Editing an antibody Fv against tellurite resistance protein TerB

The target was tellurite resistance protein TerB from Ekhidna, possibly a single domain of it.

Target sequence: MKDVVKFRALIGIAQADGDFDSAEKEFIRNLAELEGLSMKELKELLQTADKTGNLVKDLDFDDKIDILTYMVKLMKIDGKVLISEIKFCEKVARGLGFEEKSIGFLSGIIEGNPTDTPNFGSIKHRMRKYIIE

Starting Fv, numbered sequentially along each chain: VH: DVQLQESGPSLVKPSQTLSLTCSVTGDSISSSEWSWIRKFPGNRLEYMGYVSSRGRTDYNPSLKSRISITRDTSKNQYYLDLNSVTTEDTATYYCANSSDDYWGQGTLVTVSA VL: DIVLTQSPATLSVTPGNSVSLSCRASQSLGFVLHWYQQKSHESPRLLIKYIQSRLSGIPSRFSGSGSGTDFTLSINSVETEDFGMYFCQQDLGPPYTFGGGTKLEIK

Structure prediction before any mutation:
Amino acid sequence: MKDVVKFRALIGIAQADGDFDSAEKEFIRNLAELEGLSMKELKELLQTADKTGNLVKDLDFDDKIDILTYMVKLMKIDGKVLISEIKFCEKVARGLGFEEKSIGFLSGIIEGNPTDTPNFGSIKHRMRKYIIE
Amino acid sequence: DVQLQESGPSLVKPSQTLSLTCSVTGDSISSSEWSWIRKFPGNRLEYMGYVSSRGRTDYNPSLKSRISITRDTSKNQYYLDLNSVTTEDTATYYCANSSDDYWGQGTLVTVSA
Amino acid sequence: DIVLTQSPATLSVTPGNSVSLSCRASQSLGFVLHWYQQKSHESPRLLIKYIQSRLSGIPSRFSGSGSGTDFTLSINSVETEDFGMYFCQQDLGPPYTFGGGTKLEIK
């Protein structure tokens, strides 16, 4: 359930500027695969995105850190980071209430190894300085 | 198009305060981050500090006791004050939005008795 | 502070040859390592952002690579317009330091 709520919020942020481009959709699809969300669940979320309100209010601080952490992890898995992916992560950081520079910070402390689990305690503490609101 | 222009004195005496203005056109200074960067004789670049879109500042620790970066959103300008200068502060000073690759032309400031 | 060490300090090259410029960081940077060019009497110009992403209008002969602490700017078939200073910069945390620079000059 939290995974679904996080993906709904992410899709809502992606759509907020009126464009949900193919690169952003591909990123979200790959993130769903990394997180173990089924393609059926993802299809349902994408199909209902226009019908749901802004779900960012339903996210607690831990949820927001989790979203950003796994997005940065996804970017680093392939070893080659595209500027479009970075721009999307920065857009999501803003939508979650964090300065864009938080993405660069996370890239320095998150490993791109699929089997590694991020150290959330340290990440949460250090991310507080990037809170906009 | 975003443009940045530095202005201020080209000569400052030791122990005085170096004060520079960056005038920004084509964008509001409250929508982005803005920095000061200087180039010394010998081509070394030094990041001095920035002011964020919300007015938060962050300074190079080596300058923290001497530097102030402020802004006036109504004039769309931001400022550098560097106190107690010495001849080692002689440099070309740039205002910049490094994220979007916008730079002023640079202004040479010489610190000399 | 994160220290960026660039080498060599000066690189002499005949136009048409290829070169590599090194930047080594005192700690891992993730992907927030950028490359700037500065020609005489000009402002710095961002060439490459995020290790390998060329900015619009930057010729394809420029490429970036590296990870962790070791990064490289490569210029394939140097042209006469490429001579000048090259700086790396880290964007991981303040102060957002620059490397000492590499001067690319005609041999």

All structures and binding effects described here came from computation, not measurement.

The first candidate carried heavy S52A, in CDR-H2, where the serine had no stable contact with the target. The edit was expected to leave the complex about as strong as before. The alanine only grazed target E99, while heavy R56 gained a backbone hydrogen bond and heavy D58 a salt bridge, both to target K129. These extra contacts brought no clear benefit, and the starting design remained the current lead.

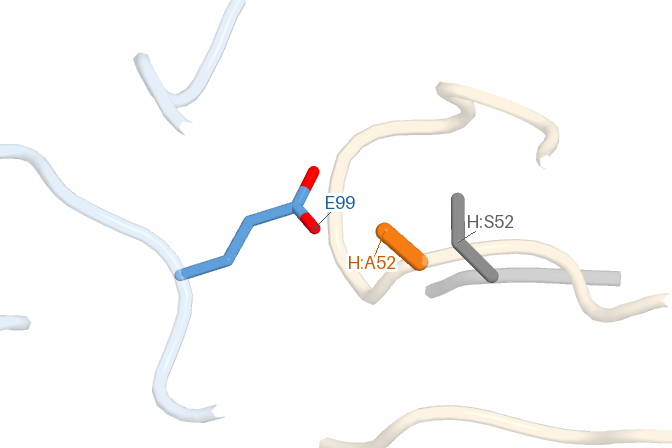
Heavy S52A near target E99, with the old side chain in gray, the new one in orange and target residues in blue. Throughout, dashed lines are the polar contacts of just the one model drawn; the text follows the consensus of the predictions, so the two can differ.

The next candidate paired light L29I with light Y50F. L29, in CDR-L1, brushed target S107 and G108. Y50, in CDR-L2, lay against the helical target residues I83 and I86 and hydrogen-bonded to target E90. The model said the pair weakened the interface, and it was dropped. The isoleucine made the same faint contacts, and the phenylalanine kept the packing but had no hydroxyl to offer E90. That lost bond was a likely cause, though L29I could have contributed.

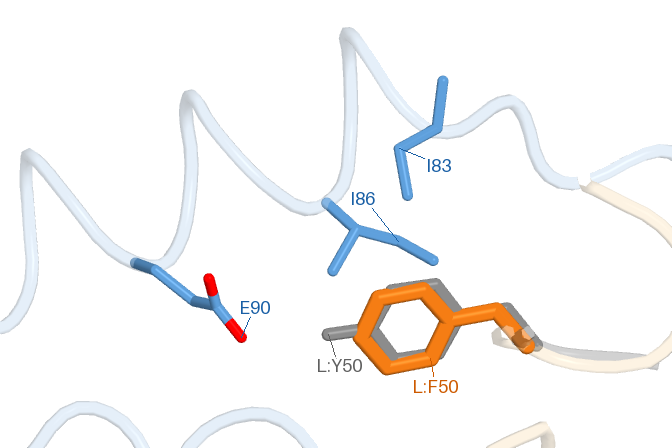
Light Y50F with target I83, I86 and E90.

Another candidate combined light Y50M and light Q52A, replacing that same tyrosine and a CDR-L2 glutamine that hydrogen-bonded to the backbone of target V81. With both in place, the Fv was predicted to bind far worse, and neither was kept. The model found no reliable pose, so new contacts could not be read. Neither replacement side chain could make its predecessor's hydrogen bond, which may have left CDR-L2 poorly anchored.

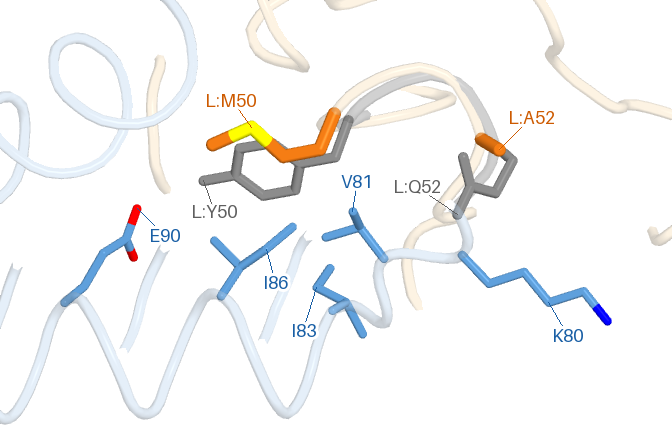
Light Y50M and Q52A with target K80, V81, I83, I86 and E90.

Light Y50M was then tried alone, again replacing the tyrosine that touched target I83, I86 and E90. It was expected to weaken the complex, though less severely than the double edit, and was set aside. The pose was again uncertain. Methionine is hydrophobic but flexible and lacks both ring and hydroxyl, so hydrophobicity alone seemed insufficient here.

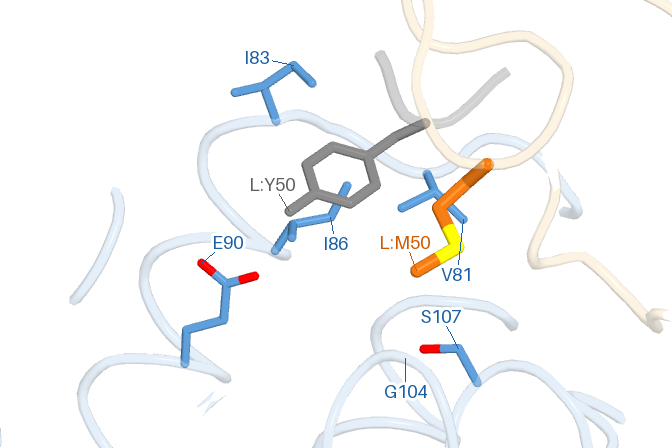
Light Y50M with target V81, I83, I86, E90, G104 and S107.

Light S28I and light F31H came next, both in CDR-L1. S28 grazed target G108. F31 nestled among target M75, V81, I86, I103 and S107, and made a backbone hydrogen bond with S107. The model put the interface at about the same strength, so the current lead stood. The pose shifted, however. I28 had no lasting contact, and H31 packed against and hydrogen-bonded to target K76. Heavy E33 traded its salt bridge with target K101 for a bond to the target E100 backbone, and light Y50 lost target I83. New contacts, including heavy S52 on target E99 and light V32 on target S107, may have offset the losses.

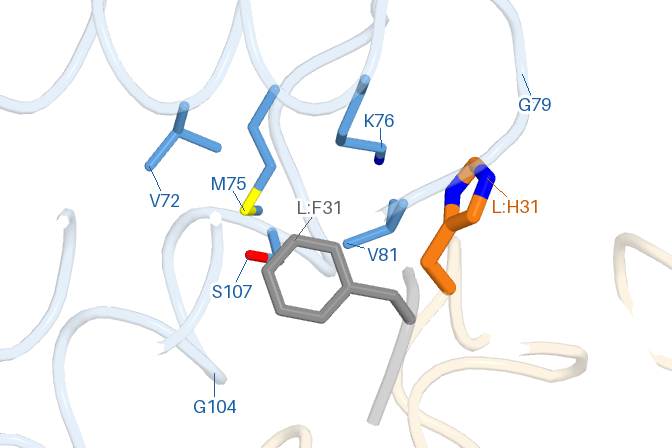
Light F31H with nearby target residues including M75, K76, V81 and S107.

Light Q52S shortened the glutamine that reached the backbone of target V81. Predicted binding stayed about the same, and the edit was not adopted. The serine made no regular contact, suggesting that this hydrogen bond was dispensable while light Y50 was present.

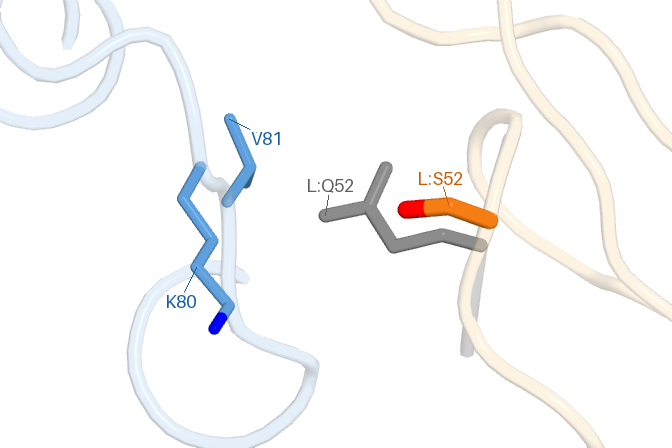
Light Q52S with target K80 and V81.

Light S53N changed the neighboring serine, which lightly touched target V81 and I83. The edit was expected to strengthen the complex, and this candidate became the current lead. The asparagine hydrogen-bonded to the backbone of target V81 and I83 and packed against target L82 and I83. Its longer side chain probably closed a gap, with an amide well suited to pairing with exposed backbone.

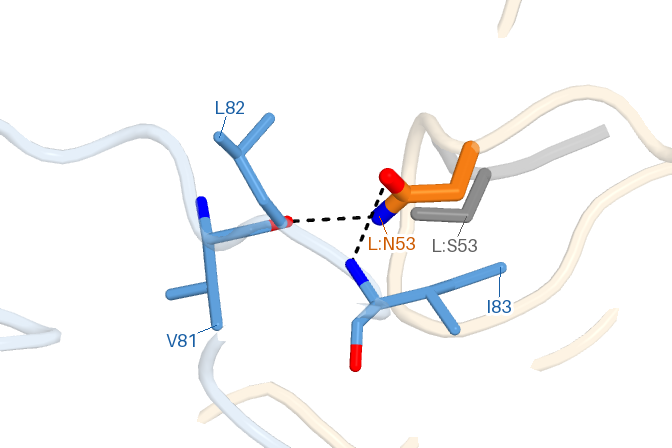
Light S53N with target V81, L82 and I83.

The following candidate carried light Y50N. In the current lead, the tyrosine rested on target I83 and I86. The model said the edit greatly weakened the interface, and it was discarded. The asparagine made only marginal contact with I86, and light N53 lost its V81 bond and L82 packing. Light F31 exchanged contact with target K76 for target G104. A small polar residue apparently could not cover the two isoleucines or hold the neighboring contacts in place.

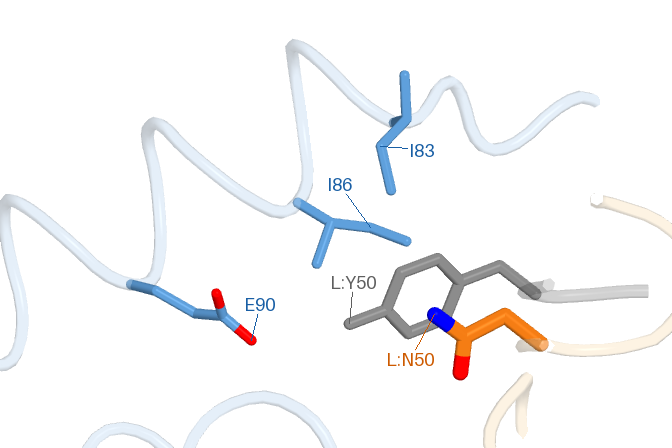
Light Y50N with target I83, I86 and E90.

Light G30Y was tried with light Q52I. The CDR-L1 glycine skimmed target K76, S107 and G108, while the glutamine still bonded to the target V81 backbone. This Fv was predicted to bind much worse and was not carried forward. No trustworthy pose emerged. A tyrosine may have been too bulky so close to the target helix, but the branched isoleucine could also have been responsible.

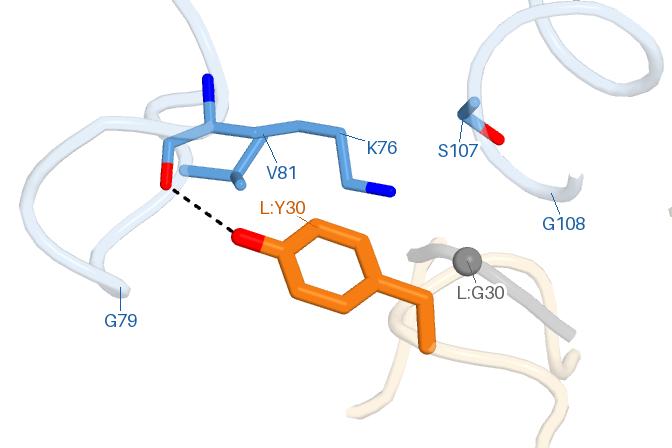
Light G30Y with target K76, G79, V81, S107 and G108.

Heavy T57A, in CDR-H2, and light P94Q, in CDR-L3, changed two residues with no persistent target contact. Together they were expected to strengthen the complex, and both entered the current lead. Neither new residue engaged the target, so contacts did not explain the gain. A change in loop shape or flexibility was possible.

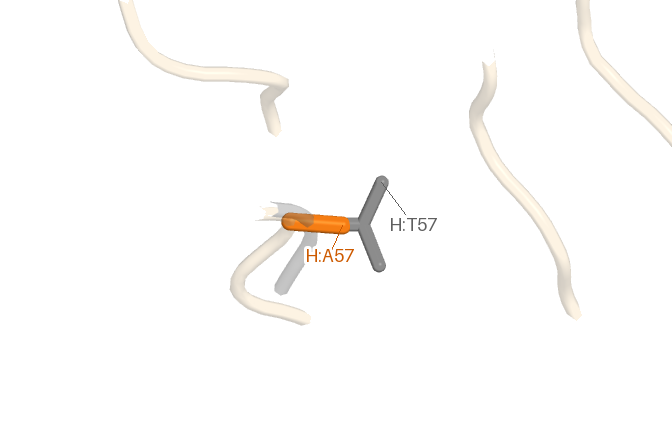
Heavy T57A, with no target residue close enough to be drawn.

The next candidate combined heavy R54G with light G30S, V32T and D91S. Heavy R54, in CDR-H2, packed on target I132 and bonded to the target E133 backbone. Light G30 skimmed target K76, S107 and G108, light V32 sat on target G104, and light D91, in CDR-L3, by then only brushed target K101. The model said the set strengthened the interface, and it became the current lead.

Light S30 now packed on and hydrogen-bonded to target S107, and light T32 kept the G104 contact. Heavy G54 grazed I132, and light S91 had no stable partner. Heavy Y50 gained packing and a hydrogen bond with target E99, although heavy E33 now lay near that like charge. Light F31 lost its backbone bond with S107, and light Q52 and N53 lost theirs to target V81. The new bonds to S107 and E99 may have outweighed these costs, but no single edit could be credited.

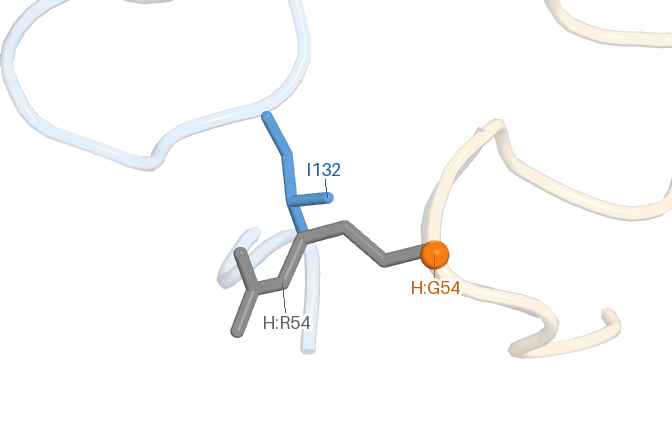
Heavy R54G near target I132, with the old binder laid onto the new pose.

Heavy S30T, S32G, E33S and G54S followed. In CDR-H1, S30 and S32 had no regular target contact, while E33 packed on and formed a salt bridge with target K101, close to target E99. G54 grazed target I132. With these edits, predicted binding was far worse, and the current lead was retained. T30 and G32 stayed out of contact, S54 packed on I132, and S33 only brushed E99 and K101. Losing the salt bridge in this pose was the likeliest cause, though a glycine at heavy 32 might also have loosened the loop.

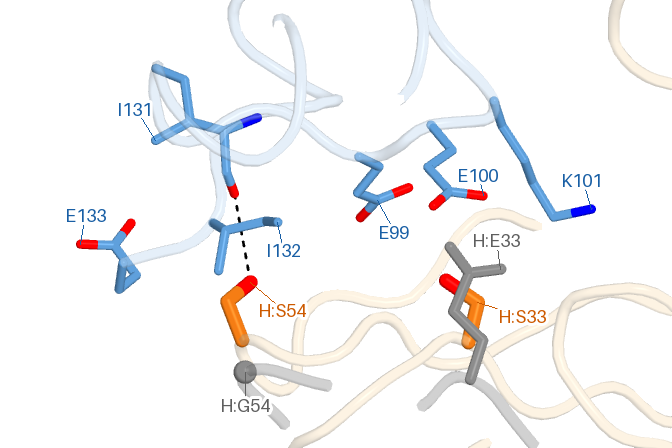
Heavy E33S and G54S with target E99, E100, K101, I131, I132 and E133.

Another candidate joined heavy S52T and S53N to light F31H and L92S. Both heavy serines lightly touched target I132, and S52 also brushed target E99. Light F31 packed among target M75, V81, I86, I103, G104 and S107, and light L92, in CDR-L3, lay on target G108. The set was expected to weaken the complex sharply and was rejected. No dependable pose was found. Making two hydrophobic contact residues polar may have cost too much packing, although F31H had been tolerated earlier in a different background and a shifted pose.

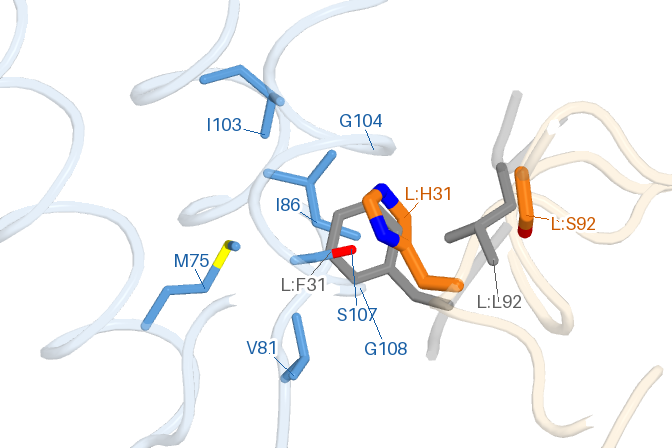
Light F31H and L92S, laid onto the earlier design's pose, with target M75, V81, I86, I103, G104, S107 and G108.

Heavy Y50F, G54R and R56V were tried with light Y50W. Heavy Y50, in CDR-H2, hydrogen-bonded to target E99 and packed on it and target K101, while heavy G54 grazed target I132. Heavy R56 formed a salt bridge with E99 and bonded to the target K129 backbone. Light Y50 touched target I83, I86 and E90. The model said the interface became much weaker, and the edits were dropped. The pose was unresolved, but phenylalanine and valine could not supply the polar bonds to E99, and tryptophan may have fitted poorly in the light tyrosine's place.

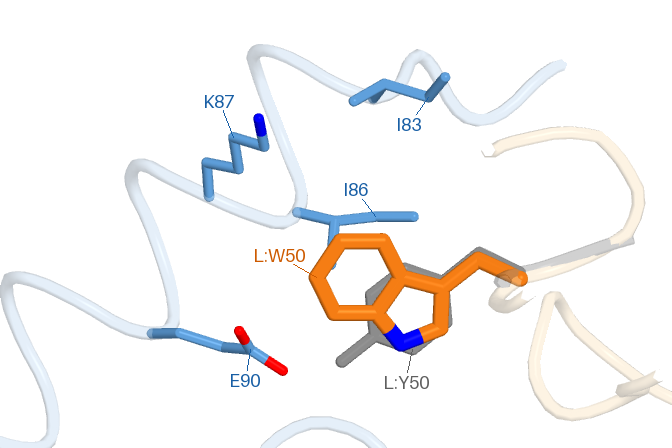
Light Y50W with target I83, I86, K87 and E90.

Heavy Y50W was then combined with light F31P, Y50K and L92N. Heavy Y50 engaged target E99 and K101, light F31 filled the patch around target M75 and I103, light Y50 met target I83, I86 and E90, and light L92 covered target G108. This Fv was predicted to bind far worse, with no credible pose, and was not kept. Proline may have distorted CDR-L1, and lysine, though opposite in charge to E90, offered no ring for the isoleucines. With four contact residues changed together, the cause remained uncertain.

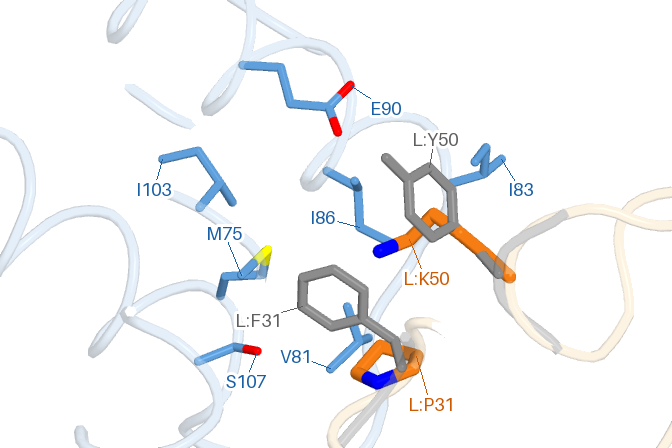
Light F31P and Y50K, laid onto the earlier design's pose, with target M75, V81, I83, I86, E90, I103 and S107.

The best design overall carried heavy R54G and T57A and light G30S, V32T, S53N, D91S and P94Q. It was predicted to bind far better than the start, with a confidently modelled interface.

Final Fv: VH: DVQLQESGPSLVKPSQTLSLTCSVTGDSISSSEWSWIRKFPGNRLEYMGYVSSGGRADYNPSLKSRISITRDTSKNQYYLDLNSVTTEDTATYYCANSSDDYWGQGTLVTVSA VL: DIVLTQSPATLSVTPGNSVSLSCRASQSLSFTLHWYQQKSHESPRLLIKYIQNRLSGIPSRFSGSGSGTDFTLSINSVETEDFGMYFCQQSLGQPYTFGGGTKLEIK

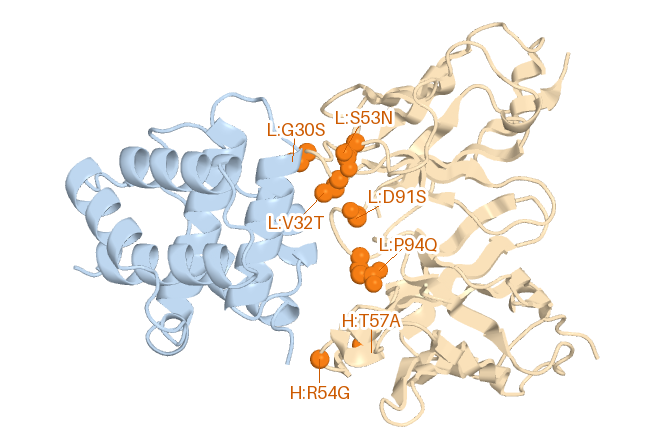
The final complex, with the target in pale blue, the binder in pale orange and side chains that differ from the start as orange spheres.

For this target, the predictions favored a tyrosine at light 50, covering target I83 and I86 and offering a hydroxyl to target E90. Every candidate that replaced it fared worse. The best design also placed phenylalanine at light 31 in the hydrophobic patch of target M75, V81, I86 and I103. Asparagine at light 53, against target I83, was the only gain traced to one edit. Along the helix bearing target G104, S107 and G108, the favored design used threonine at light 32, a small hydrogen-bonding serine at light 30 and leucine at light 92.

At the charged patch, the predictions favored an acid at heavy 33 and a tyrosine at light 96 for target K101, with heavy Y50 and R56 supplying a hydroxyl and a positive charge to target E99. Heavy 52 and light 52 each tolerated a small residue. The changes to avoid were replacing light Y50 and, on the weaker evidence of combined edits, adding bulk at light 30, removing the partners of E99 or K101, or stripping several packing side chains at once.